The target is a DUF4224 domain-containing protein, or possibly one domain of it, from an unclassified Stenotrophomonas.

Target sequence: MNTPERRKPLDPALLREGLTPEQLKAVETLEYFGWSLRFVRRPLFRDPVPVLYDSTGSKYLVLNADGTLDESQTLKIRP

The site combines a helical stretch carrying target A26, T29, L30, Y32 and F33 with the nearby W35, strand residues Y60 and L61, and loop residues including S55, K59, L69 and E71.

The binder is a nanobody, which starts as: QLQLVESGGGLVQAGGSLRLSCTASGSTNIMGWFRQGPGKEREFVAYIRISDGTINYADSVKGRFTISRDNAKNTLYLQMNSLKSEDTAVYYCAAARNSPKRLIDVWGKGTRVTVSS

This is the structural model for those sequences.
């Protein structure tokens, strides 16, 4: 199982690869509020979909390509 | 343009309480409190997510501070109890809001809290 540096603390630069300028700004803002970028969905030929989690890991935010918050809440994460 | 106006700061003795208020001039997605103590960097205190009411606190204030919001008035509150000298800081209200084509952050001017021993 295990490239050590890739497994546990994800390289912040790799998570940010290909994010739009607006998404990068939004991540910076949300990290200030205590959220962390935890993974990014990367569909082919579409903008990436960053997902941020609160400090407990139980709540999440999804960013649109323009860096706004997706308030539709369609992504589900098990507790 | 979204504006945030804080009030409620002042001088209080250790062990005492204060309630801060912040009124927003428009809608927001997340609102929160930050603070900057003398010679320190600004630090997160607490936030509330408007859409679902999710709340979180910095560890240093858990159990002593309570964040709340009156949605009808677009007003955020911070009830600060059991104040300590290390709570002395300028307290800033901040918000994140969807605007067309970006998420923006907006900051109040701050309200000063001094906790005397």
């Amino acid at each position: 199982m295990n490239t050590p540096e890739r497994r546990k603390p994800l390289d912040p630069a790799l998570l940010r690869e290909g994010l739009t300028p607006e998404q990068l700004k939004a991540v910076e803002t949300l990290e200030y509020f205590g959220w962390s970028l935890r993974f990014v969905r990367r569909p082919l030929f579409r903008d990436p979909v960053p997902v941020l989690y609160d400090s407990t890991g139980s709540k999440y935010l999804v960013l649109n390509a323009d860096g706004t918050l997706d308030e539709s809440q369609t992504l589900k994460i098990r507790p | 343009q979204l504006q945030l106006v804080e009030s409620g700061g002042g001088l209080v003795q250790a062990g005492g309480s204060l309630r801060l208020s912040c009124t927003a001039s428009g809608s927001t997605n997340i609102m929160g409190w930050f603070r900057q103590g003398p010679g320190k960097e600004r630090e997160f205190v607490a936030y509330i997510r408007i859409s679902d009411g999710t709340i979180n606190y910095a560890d240093s204030v858990k159990g002593r501070f309570t964040i709340s919001r009156d949605n009808a008035k677009n007003t955020l509150y911070l009830q600060m109890n059991s104040l300590k000298s290390e709570d002395t800081a300028v307290y800033y209200c901040a918000a994140a809001r969807n605007s067309p084509k970006r998420l923006i952050d907006v900051w109040g001017k701050g309200t000063r809290v001094t906790v005397s021993s």

Each chain is numbered sequentially, without an antibody numbering scheme. All structures and outcomes here are computed, and none has been measured. Each candidate is built on the template, the best design so far, and compared with it.

## Candidate 1: A96I and K101G

What happens when A96I and K101G are made together in the binder's CDR3 loop?

The candidate ranks far better and becomes the template. I96 keeps alanine's contact with target F33 but offers more hydrophobic surface, while position 101 only grazes the target as either lysine or glycine. Elsewhere, binder I30 gains target L61 and binder F44 loses target F33. Fuller packing at 96 is a plausible cause, but neither change can be credited alone.

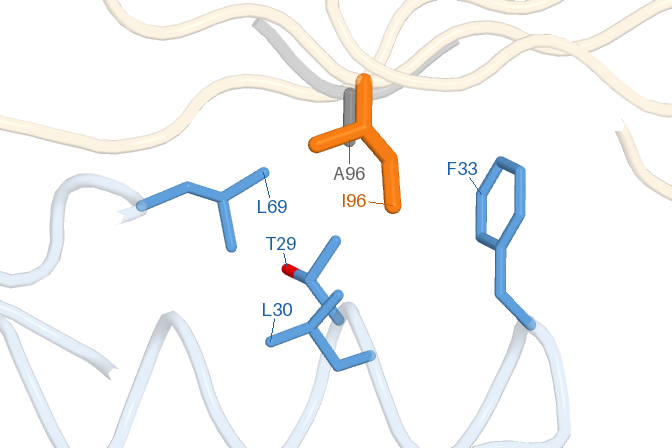
A96I, with the old side chain gray, the new one orange, and target T29, L30, F33 and L69 blue. Throughout, dashed lines are the polar contacts of just the one model drawn; the text counts only contacts that most of the models share.

## Candidate 2: S99G

How does S99G, in the same loop, fare?

It ranks worse, so serine stays. Both residues merely brush target T68, which leaves the drop unexplained by contacts. Glycine may make the loop too flexible here.

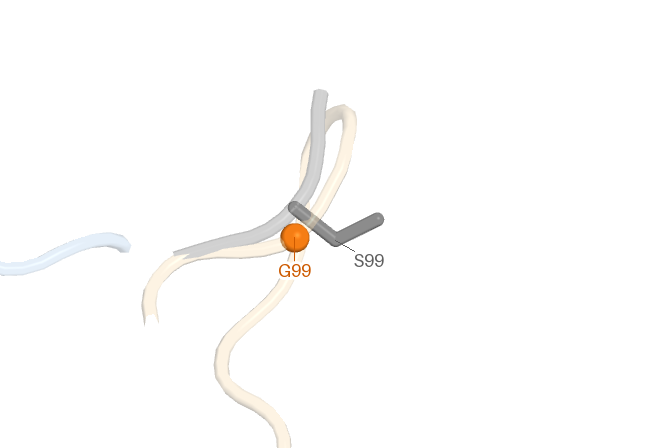
S99G, with no target residue close enough to draw.

## Candidate 3: R49I

What does R49I do in the binder's CDR2?

This change ranks worse and is dropped. R49 forms a salt bridge with target E71, hydrogen-bonds to the backbone of target Y60 and rests against target L61. Isoleucine exchanges these for contact with target W35, apparently too little to replace the polar bonds.

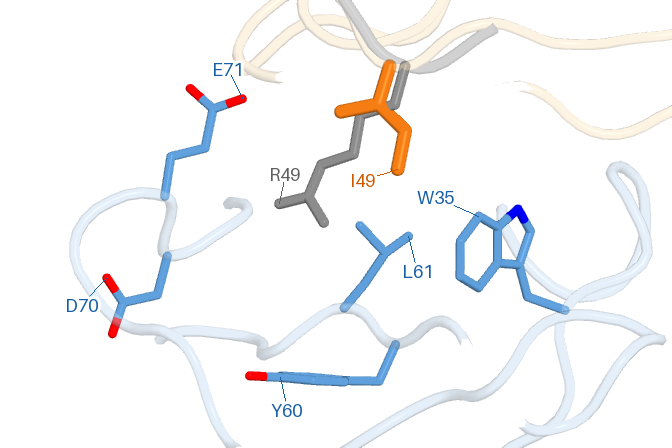
R49I among target W35, Y60, L61 and E71.

## Candidate 4: D105L

Where does D105L, near the end of CDR3, place the design?

It ranks better, and L105 joins the template. Aspartate lies against target T29, whereas leucine reaches target F33 as well. A nonpolar side chain probably suits this aromatic neighbor better than a charge does. The gain comes despite lost contacts between binder I30, Y47 and A94 and target L61, D54 and F33, respectively.

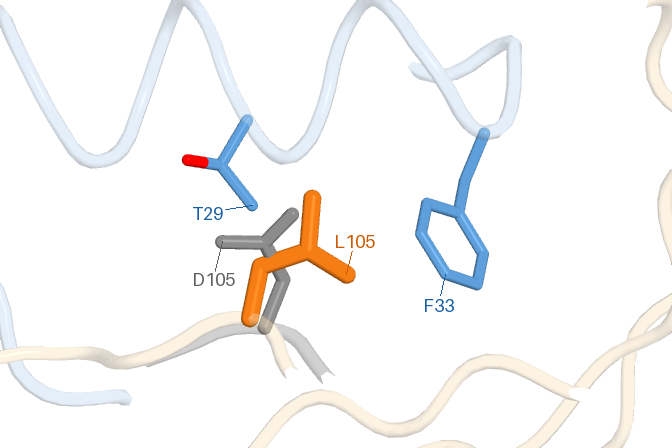
D105L beside target T29 and F33.

## Candidate 5: S99Y

What follows from putting an aromatic ring in CDR3 with S99Y?

The ranking is about level, and the template stands. Like serine, tyrosine only skims target T68, so its ring seems to find nothing to settle against.

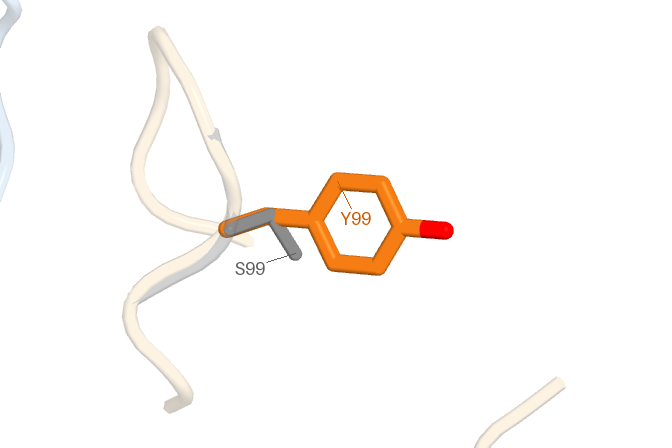
S99Y, with no target residue within drawing range.

## Candidate 6: R49D

How does the design respond to the charge reversal R49D?

It ranks far worse, and arginine is retained. Aspartate gives up target Y60, L61 and E71, while binder S51 loses its hydrogen bond to E71 and binder I30 leaves target L69. Binder D49 and D52 form salt bridges with target K59, but these evidently do not compensate. A negative charge near target E71 probably adds repulsion.

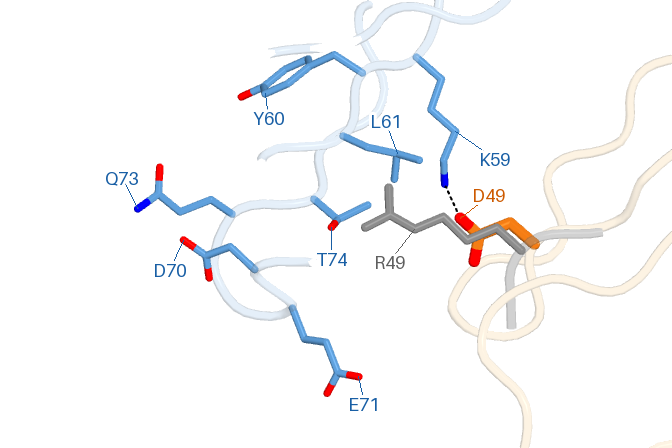
R49D with target K59, Y60, L61, D70 and E71.

## Candidate 7: S99R

What is the effect of adding a positive charge through S99R?

The candidate ranks about the same and is not adopted. Arginine has the same marginal contact with target T68 as serine, suggesting that this side chain lies largely outside the interface.

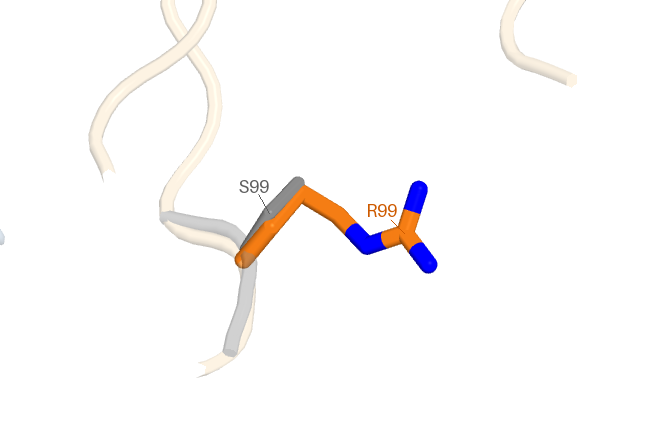
S99R, with no target residue near enough to show.

## Candidate 8: N56S and A94V

How do N56S, at the end of CDR2, and A94V, at the base of CDR3, fare together?

The pair ranks worse, and neither is kept. The shorter S56 loses asparagine's hydrogen bond to target S55. V94 presses on target F33, which alanine hardly reaches in the template. The lost bond, crowding at 94, or both could be responsible.

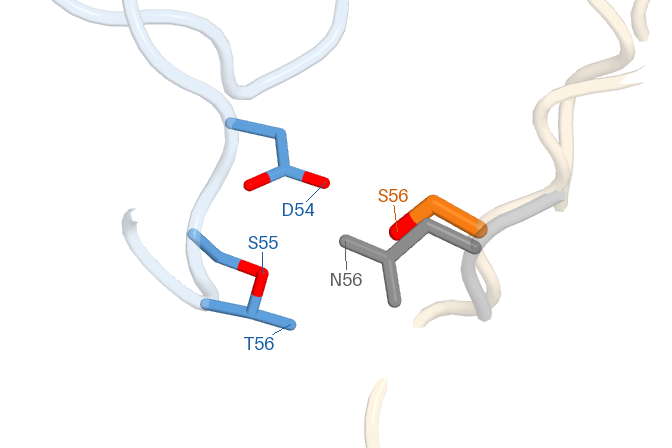
N56S near target D54, S55 and T56.

## Candidate 9: N56Q and A94Q

What if the same positions take N56Q and A94Q?

This candidate ranks far worse, leaving the template unchanged. Q56 retains an amide but loses the hydrogen bond to target S55, perhaps because it is too long. Q94 brings a larger, polar group against target F33, and binder F34 loses target Y32. Again, the two changes cannot be judged separately.

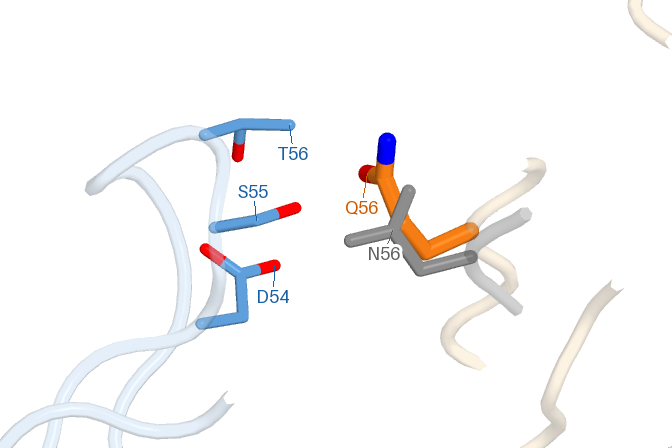
N56Q alongside target D54, S55 and T56.

## Candidate 10: R49Y and L105Y

What comes of introducing two tyrosines, R49Y and L105Y?

Together they rank far worse and are discarded. Y49 touches target K59 and L61 but lacks arginine's bonds to target Y60 and E71. Y105 keeps target T29 but loses target F33. Binder N29 and I30 also part from target L69, and binder S51 no longer bonds to target E71. Either change could contribute to the drop.

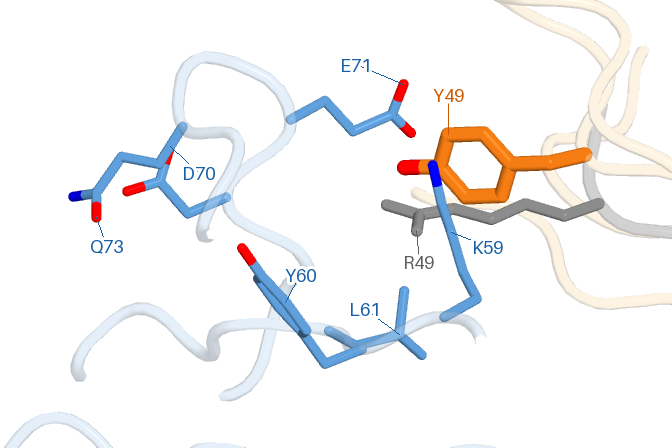
R49Y among target K59, Y60, L61 and E71.

## Candidate 11: L103W

How does L103W in CDR3 compare with the template?

It ranks far worse, so leucine remains. L103 nestles among target A26, L30 and L69. The tryptophan variant cannot be placed reliably, so its contacts are unknown, though the double ring may be too large for this hydrophobic patch.

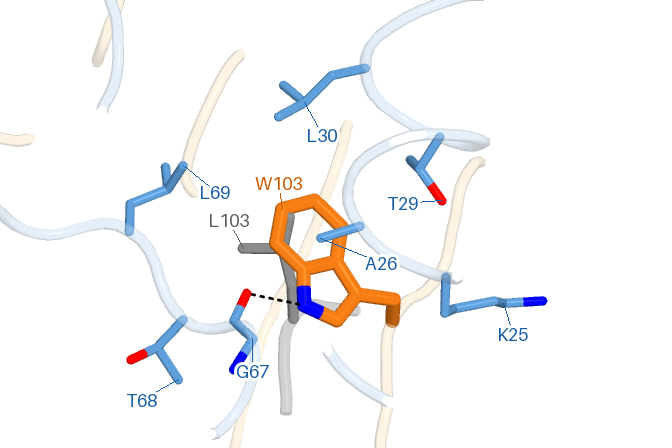
L103W with target A26, T29, L30 and L69.

## Candidate 12: R49K

What happens when R49K exchanges one basic residue for another?

The ranking scarcely moves, and the template keeps arginine. Lysine preserves the salt bridge to target E71 and the contact with target L61, without the bond to the target Y60 backbone. In this template, a long, positive side chain seems to matter more than that hydrogen bond.

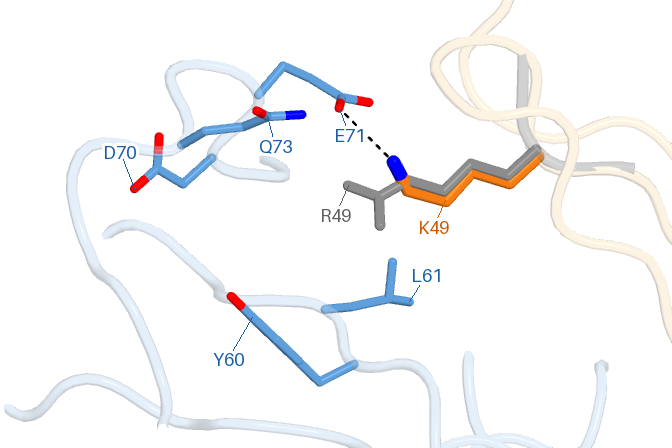
R49K beside target Y60, L61 and E71.

## Candidate 13: G101R and L103F

Where does the CDR3 pair G101R and L103F land?

It ranks worse and is not carried forward. R101, like glycine, stays at the fringe near target D66 and T68. F103 keeps leucine's partners and adds target T29 and G67, so wider contact does not ensure a better ranking. The ring may crowd the patch, or the loop may prefer glycine at 101.

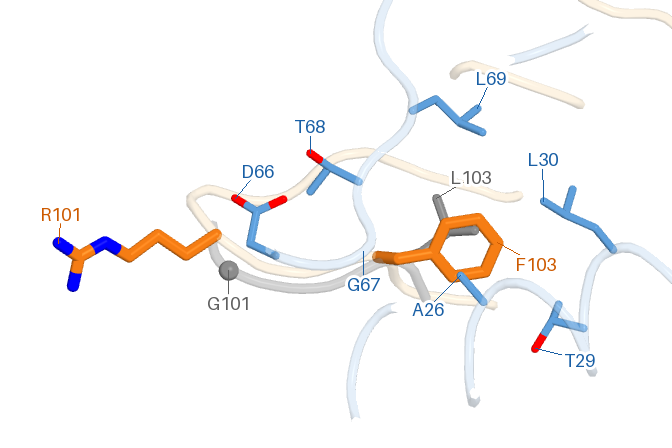
L103F and G101R with target A26, T29, L30, D66, G67, T68 and L69.

## Candidate 14: I96H

What does the CDR3 change I96H do?

Histidine ranks far worse, and isoleucine stays. I96 lies against target T29 and F33, while the variant yields no dependable model of the complex. A flat, polar ring is plausibly a poor substitute for a branched hydrocarbon on this surface.

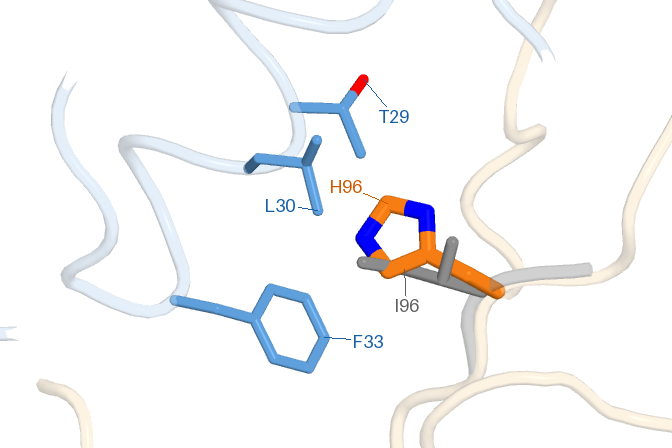
I96H laid onto the template's pose, with target T29, L30 and F33.

## Candidate 15: R49A

How does trimming a CDR2 side chain with R49A turn out?

The result ranks worse and is set aside. Alanine touches target L75 in place of Y60, L61 and E71, and binder I30, S51 and T54 also lose contacts. New bonds from binder D52 to target K59 and binder N98 to target E71 appear insufficient to replace the long, positive side chain.

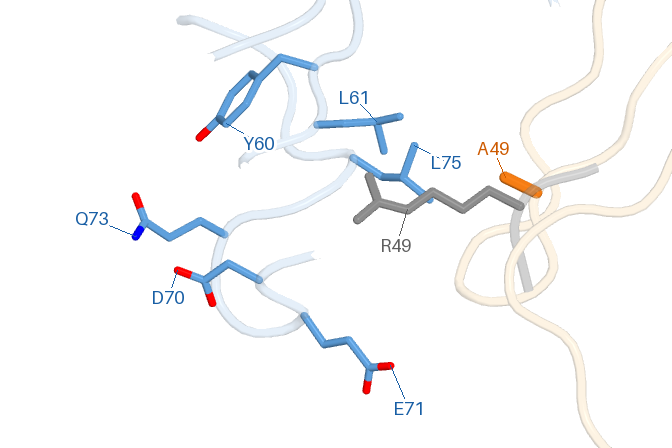
R49A with target Y60, L61, E71 and L75.

## Candidate 16: Y47Q

What is the outcome of Y47Q, at the start of CDR2?

It ranks better and enters the template. Tyrosine rests on target F33 and W35, whereas glutamine leaves F33 and adds a hydrogen bond to W35. Binder R49 and T54 now meet W35 too, although R49 loses target L61 and its salt bridge with target E71, and binder I30 loses target L69. The new bond and a closer fit around the tryptophan probably outweigh these losses.

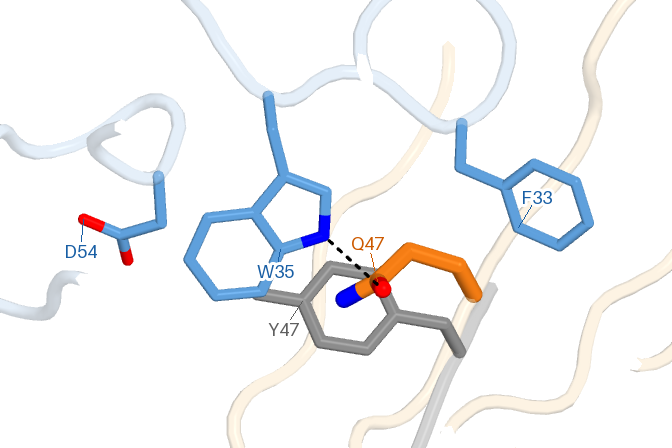
Y47Q beside target F33, W35 and D54.

## What the target wants

The best design carries Y47Q, A96I, K101G and D105L. It ranks far better than the start, and its interface is predicted with confidence.

Final sequence: QLQLVESGGGLVQAGGSLRLSCTASGSTNIMGWFRQGPGKEREFVAQIRISDGTINYADSVKGRFTISRDNAKNTLYLQMNSLKSEDTAVYYCAAIRNSPGRLILVWGKGTRVTVSS

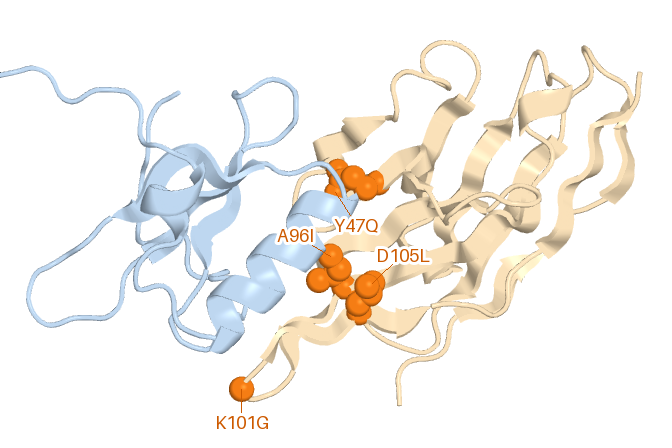
The whole final complex, with the target pale blue, the binder pale orange and the side chains that differ from the start as orange spheres.

The predictions favor medium-sized aliphatic side chains along the target's helix: binder I96 and L105 against target T29 and F33, and binder L103 between the helix and target L69. Binder I30, F34, F44 and W107 add cover around target Y32 and F33, though no candidate varies them.

Around this hydrophobic center, they favor well-placed polar groups, with binder Q47 bonding to target W35, binder N56 to target S55, binder N29 to target E71 and binder N98 to the target L69 backbone. Binder position 49 does best with a long, positive side chain, although the final model lacks its salt bridge. Binder position 99 accepts serine, tyrosine or arginine about equally.

The predictions disfavor acidic or aliphatic residues at binder position 49, histidine at 96, glycine at 99 and tryptophan at 103. Replacing binder N56, enlarging A94, or using Y49, R101, F103 or Y105 also looks unfavorable, but that evidence comes only from paired changes.